Scientist: Our target is a carbohydrate-binding family 25 protein from Eubacteriales, possibly just one domain of it.

The target sequence: MDIRESHPTIDMRNNYSADESAGVTVYPTPITQGEHINVIYNGLLAKSGADGIWLHYGFGPHNNWHDVKDLKMFKTGRGWEHTFQVTDPTRLNFCFKDSANNWDNNNGLNWSFEIHHGKTY

The starting minibinder, 92 residues long: SDFELLTREFAKAVEKQKEAAAKGERPSHLRVFVNFLRWAQAFRRSGRLTKAEYKAFLRRLAGEVRELLRAQGGKSPVLARLLKRVRRLIRR

Computed backbone of the complex, before any changes:
Amino acid sequence: MDIRESHPTIDMRNNYSADESAGVTVYPTPITQGEHINVIYNGLLAKSGADGIWLHYGFGPHNNWHDVKDLKMFKTGRGWEHTFQVTDPTRLNFCFKDSANNWDNNNGLNWSFEIHHGKTY
Amino acid sequence: SDFELLTREFAKAVEKQKEAAAKGERPSHLRVFVNFLRWAQAFRRSGRLTKAEYKAFLRRLAGEVRELLRAQGGKSPVLARLLKRVRRLIRR
Repeated sequence: MDIRESHPTIDMRNNYSADESAGVTVYPTPITQGEHINVIYNGLLAKSGADGIWLHYGFGPHNNWHDVKDLKMFKTGRGWEHTFQVTDPTRLNFCFKDSANNWDNNNGLNWSFEIHHGKTY
Repeated sequence: SDFELLTREFAKAVEKQKEAAAKGERPSHLRVFVNFLRWAQAFRRSGRLTKAEYKAFLRRLAGEVRELLRAQGGKSPVLARLLKRVRRLIRR
């Protein structure tokens, strides 16, 4: 009678996706080359009480970043945030670290956004 | 058993992060620790773990947190707070 796959499995994936963006807001989207964007972070490191958070970002393919930089984020009423100009025409990729190099890499996926060359409308 | 499932999946997740670290990738051990703590508590609350099984799992979790905290020089506020929280739960 029992369904072959009826074993109660630990639904660990649902908890991973409980935060829609994993605590990240990016504005504006879609990202246009040359624009300033704001990144706001309220994810794992913030919820765990980090005393400092750095945005770790780079450009290019999601699995081979170039021009990698760290930006110390500012804690505000909205969370940890930073605004910066996106000048590269490819992809923006990023994740976060705290002062002790604990990472929030979105379960290995990171965050990745296409950068549009841009017909502004 | 649910205890064996939880323990096996935890060990796999920790090993995956250690492998990522060895490759120079950016491991997310903290995500693993927080998620498995949450799942262990849910399993205990729903009766899927006995009290003894719950505490046995929490001791394993605390061991991994402590190991990583030591590897980071003992100066991670996030891991120190997590370790204290897990140890408090073991004592209850």

What is the site like?

Colleague: It includes the target's helical Leu44 and Ser48, strand residues Asn102 and Trp103, and loops bearing Ile10, Met12 and Ala100. All structures and binding effects here are computational predictions, with no experimental measurements behind them.

Scientist: What does R31Q/W39Y do?

Colleague: It is predicted to stabilize the complex. In the binder's helix 2, Gln31 still touches target Leu44 and Asn107 but gives up arginine's salt bridge to Asp104. Tyr39 loses tryptophan's packing against target Ile10, Met12 and Tyr16. These losses don't explain the gain, but both mutations carry forward.

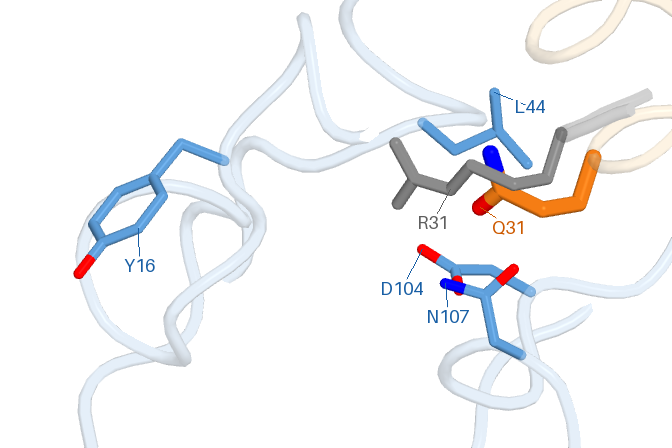
R31Q near target Leu44, Asp104 and Asn107, with the old side chain gray, the new orange and target residues blue. Only one of the repeated predictions is pictured each time, with dashes for its possible hydrogen bonds; the text counts only contacts that most of the models share.

Scientist: And adding F36M/P77G/V78Q?

Colleague: That ranks far worse, with no reliable placement on the target. Binder Phe36 had no steady contact, but in helix 4, Pro77 lay against target Asp51, and Val78 against Ser48 and Ala50. Flexible glycine and polar glutamine may loosen that patch.

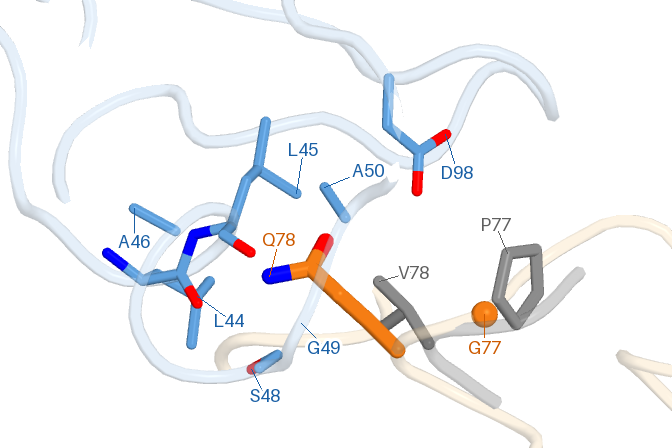
V78Q and P77G, overlaid on the earlier pose, near target Ser48, Gly49 and Ala50.

Scientist: How about S28T/Q31Y/K75M?

Colleague: The modelled interface deteriorates sharply, and the binder's position becomes uncertain. Its loop residues Ser28 and Lys75 only grazed the target, while Gln31 rested on target Leu44 and Asn107. A bulky tyrosine might fit poorly there, but nothing isolates it.

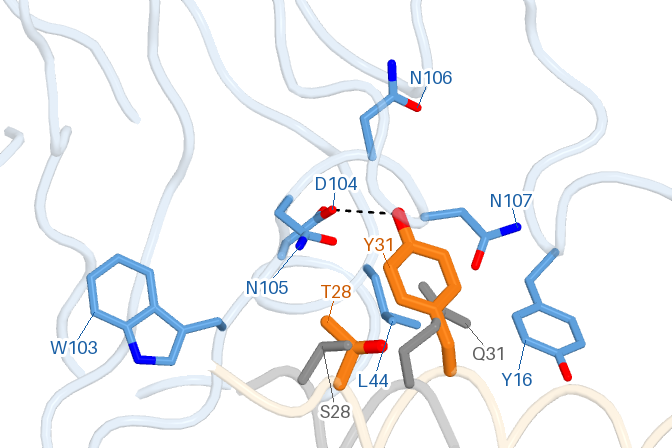
Q31Y and S28T near target Leu44, Trp103 and Asn107.

Scientist: What happens with R26L/Q72N/L79K?

Colleague: It is far inferior by the score and cannot be placed confidently. Binder Arg26, in a loop, lay against target His56, Trp65 and Trp103. Gln72, in helix 3, hydrogen-bonded to target Asn102 and the Ala100 backbone, which shorter asparagine may not reach. Binder Leu79 only brushed Asn102.

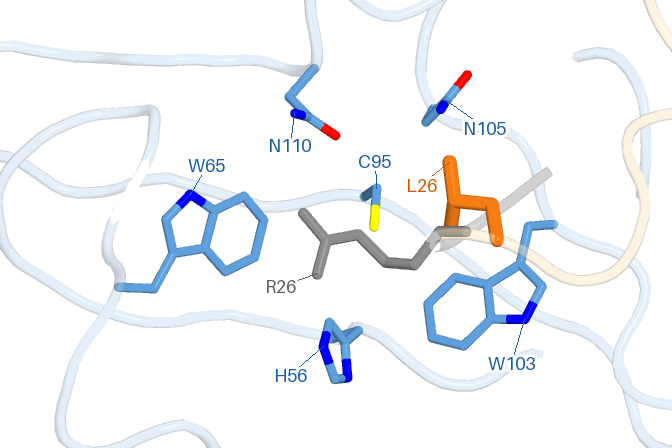
R26L near target His56, Trp65 and Trp103.

Scientist: And S28K/V34L/P77K?

Colleague: This is predicted to diminish binding greatly, leaving no dependable pose. Binder Ser28 skimmed target Trp103 and Asn105, Val34 met Leu44, and Pro77 met Asp51. Every replacement is larger, so crowding is plausible.

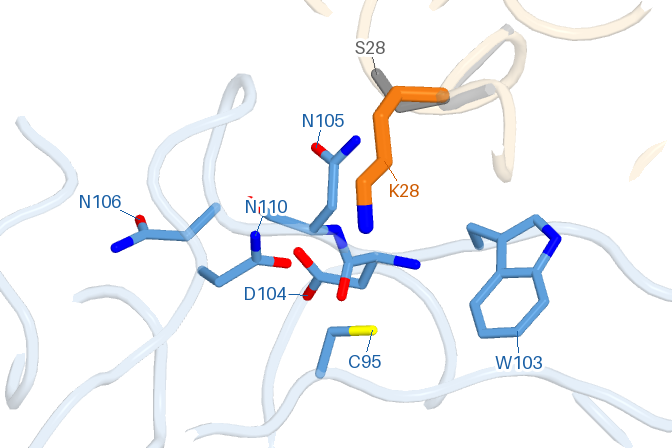
S28K, overlaid on the earlier pose, near target Trp103, Asp104 and Asn105.

Scientist: Where does R26S/L30I/F36I land?

Colleague: It ranks much worse, without a trustworthy arrangement. Serine is probably too short to cover target Trp103 as Arg26 did. In helix 2, isoleucine's branching near the backbone may disturb binder Leu30's fit against target Leu44. Binder Phe36 had no lasting contact to lose.

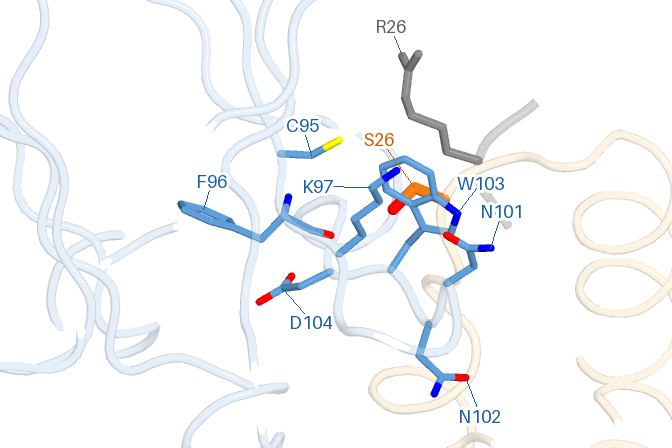
R26S, overlaid on the earlier pose, near target Asn102, Trp103 and Asp104.

Scientist: What about R26L/S76L/R81Y?

Colleague: It is predicted to destabilize the complex severely, and no convincing pose emerges. Besides replacing binder Arg26, it removes the loop Ser76 hydroxyl, which hydrogen-bonded to target Asn102, and changes Arg81, which touched target Gly49. Leucine's side chain cannot hydrogen-bond, which may contribute.

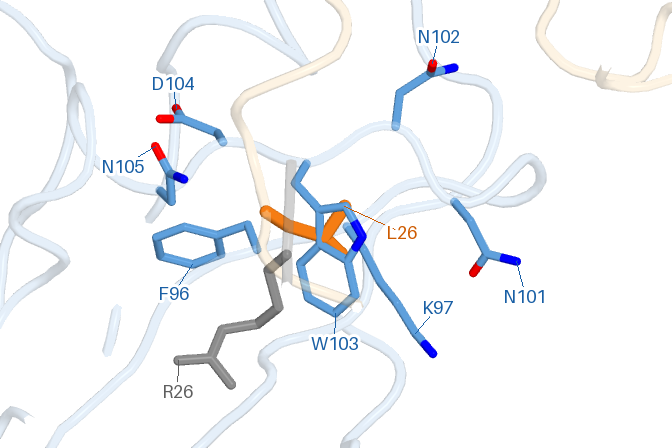
R26L, overlaid on the earlier pose, near target Asn102, Trp103 and Asn105.

Scientist: How does L30K/F36L fare?

Colleague: Far worse by the score, with the docking unresolved. Lysine puts a charge where binder Leu30 met hydrophobic target Leu44, a likely mismatch. However, Phe36 might support the binder's fold, and every design replacing it has fallen sharply.

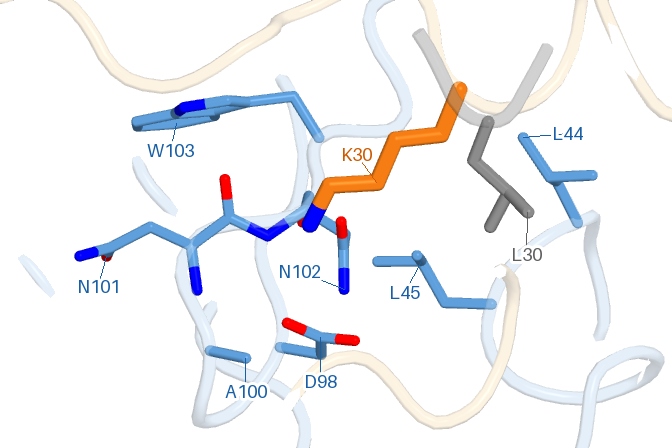
L30K, overlaid on the earlier pose, near target Leu44, Leu45 and Trp103.

Scientist: And Q31E/V78P/R81K?

Colleague: The modelled interface deteriorates badly, leaving the pose in doubt. Glutamate brings charge beside target Leu44 and possibly near acidic Asp104. Proline may distort helix 4, where binder Val78 met target Ser48 and Ala50, and Arg81 met Gly49.

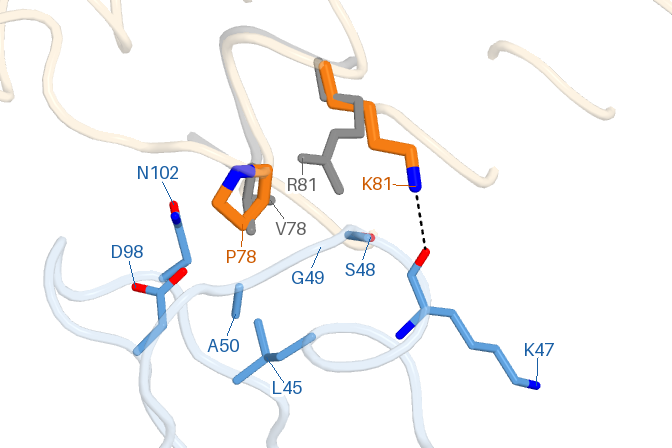
V78P and R81K near target Ser48, Gly49 and Ala50.

Scientist: What comes of L5Q/V34I/F43W?

Colleague: It ranks about the same, so it isn't kept. Binder position 5 has no steady contact either way, Ile34 retains valine's packing on target Leu44, and Trp43 meets target Ile10 where phenylalanine met Met12. Exchanging similar hydrophobic side chains seems tolerated here.

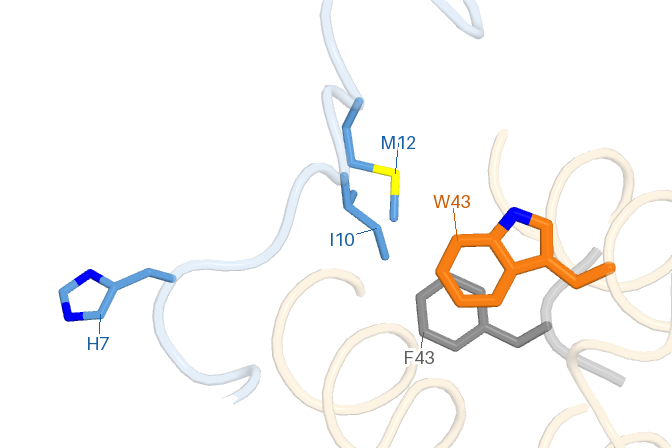
F43W near target His7, Ile10 and Met12.

Scientist: How about L5R/S46A/R66E?

Colleague: This is predicted to boost binding, and becomes the best design so far. Unlike leucine, Arg5 in helix 1 reaches target Met12, perhaps through its long aliphatic stem, and binder Glu9 joins it. Binder positions 46 and 66 make no steady contact before or after, though indirect contributions remain possible.

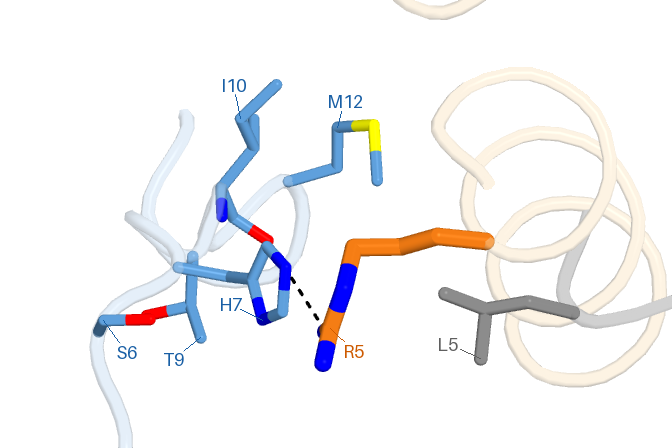
L5R near target His7, Ile10 and Met12.

Scientist: And R26H/H29F/T50S on top of that?

Colleague: The modelled interface improves, so these carry forward too. Binder His26 keeps the packing on target Trp103 and the backbone hydrogen bond to Asn105, but loses His56 and Trp65. Its compact ring may suit tryptophan. Still, binder positions 29 and 50, away from steady contact before and after, could share the credit.

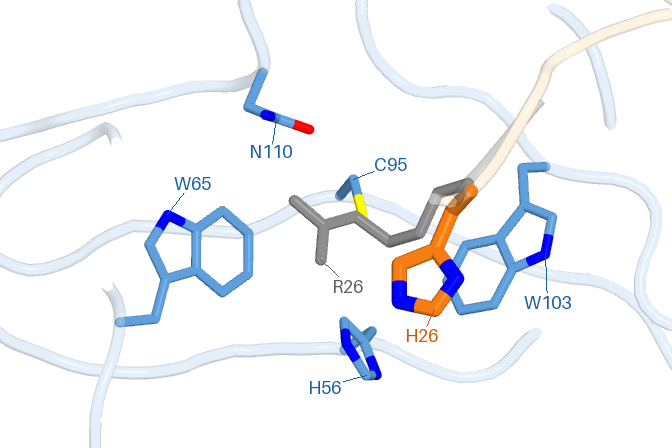
R26H near target His56, Trp65 and Trp103.

Scientist: What does R5Y/S76W/P77Y give?

Colleague: It ranks far worse than the best design so far, and the pose shifts. Binder Tyr5 only grazes target Met12. Trp76 trades serine's hydrogen bond to target Asn102 for packing on Ala100, and Tyr77 meets Gly49. Binder His26 gains target His56, while Tyr39 loses a contact it had acquired with Ile10. The added bulk may displace the binder.

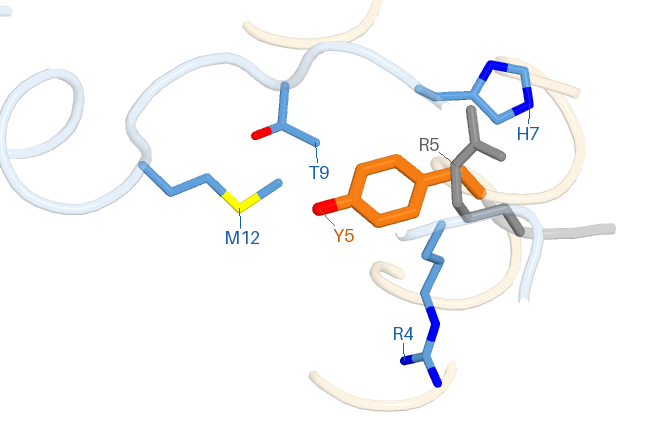
R5Y near target His7, Thr9 and Met12.

Scientist: And Q31Y/Q72V/L79Y?

Colleague: It is much inferior by the score. Binder Tyr31 adds packing on target Tyr16 and a hydrogen bond to Asn107, and Tyr79 bonds to Asn102. But Val72 loses glutamine's bonds to target Ala100 and Asn102, binder Arg5 and Glu9 leave Met12, and His26 loses its backbone bond to Asn105. The new contacts apparently cannot compensate.

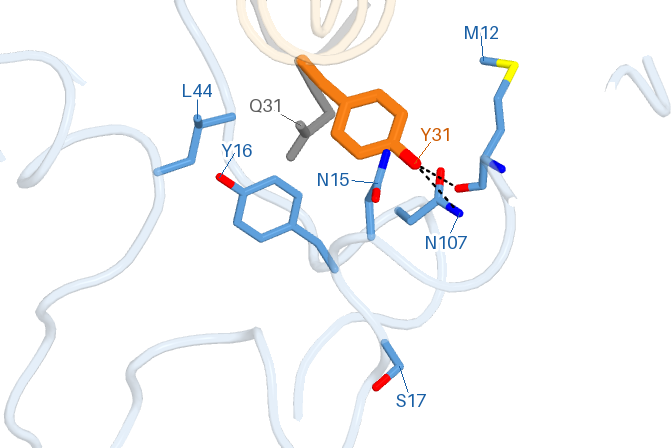
Q31Y near target Tyr16, Leu44 and Asn107.

Scientist: What about L30Q/V78A/R81V?

Colleague: Predicted binding diminishes steeply, with no credible placement. Polar glutamine replaces binder Leu30 against target Leu44, and alanine shortens Val78 against target Ser48 and Ala50, probably weakening both patches. Binder Arg81 was only a glancing contact.

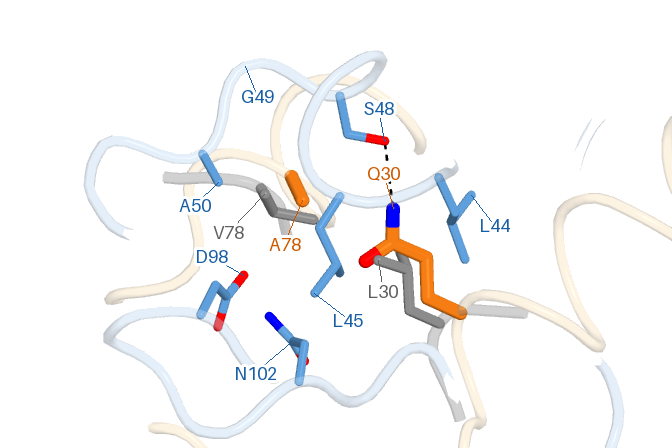
L30Q and V78A near target Leu44, Ser48 and Ala50.

Scientist: How does A11E/H26K/S28A do?

Colleague: It ranks worse and isn't kept. Binder Lys26 touches target His56 and Trp103 but loses the backbone bond to Asn105. Ala28 lacks the hydroxyl that bonded to the Trp103 backbone. Binder position 11 stays out of steady contact, and Pro77 gains packing on target Asp51. The lost hydrogen bonds may explain the decline.

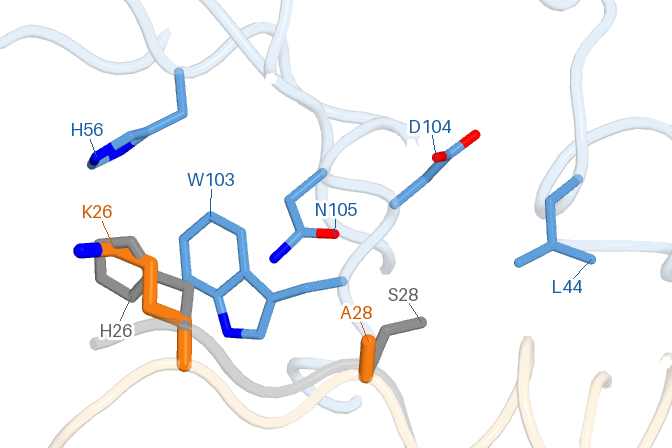
H26K and S28A near target His56, Trp103 and Asn105.

Scientist: Which design is best overall?

Colleague: The one combining L5R/R26H/H29F/R31Q/W39Y/S46A/T50S/R66E. It ranks far better than the start, with a confidently predicted interface.

Its sequence: SDFERLTREFAKAVEKQKEAAAKGEHPSFLQVFVNFLRYAQAFRRAGRLSKAEYKAFLRRLAGEVEELLRAQGGKSPVLARLLKRVRRLIRR

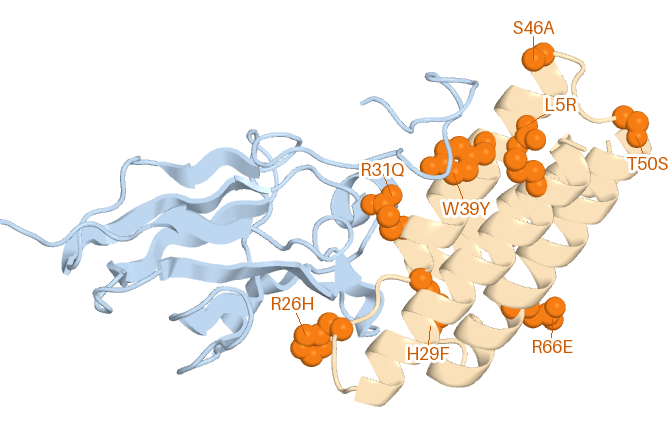
The final complex, target pale blue and binder pale orange, with side chains that differ from the start as orange spheres.

Scientist: So what does this target want from a binder?

Colleague: The predictions favor covering target Met12 with binder Arg5, Leu6, Glu9 and aromatic Phe36, Tyr39 and Phe43. The last two also cover target Ile10, while Tyr39 hydrogen-bonds to target Asn15, and binder Arg48 to His7. Against target Leu44, they favor Leu30, neutral Gln31 and valine or isoleucine at 34, with Val78 against target Ser48 and Ala50.

Around target Ala100 to Asn105, they favor binder His26 on Trp103, plus well-placed hydrogen-bonding groups at Ser28, Gln72 and Ser76. They disfavor removing those groups, making positions 30 or 78 polar, replacing Phe36, or adding bulk at 31, 76 and 77. Since mutations always came in combinations, each single-position preference remains an inference.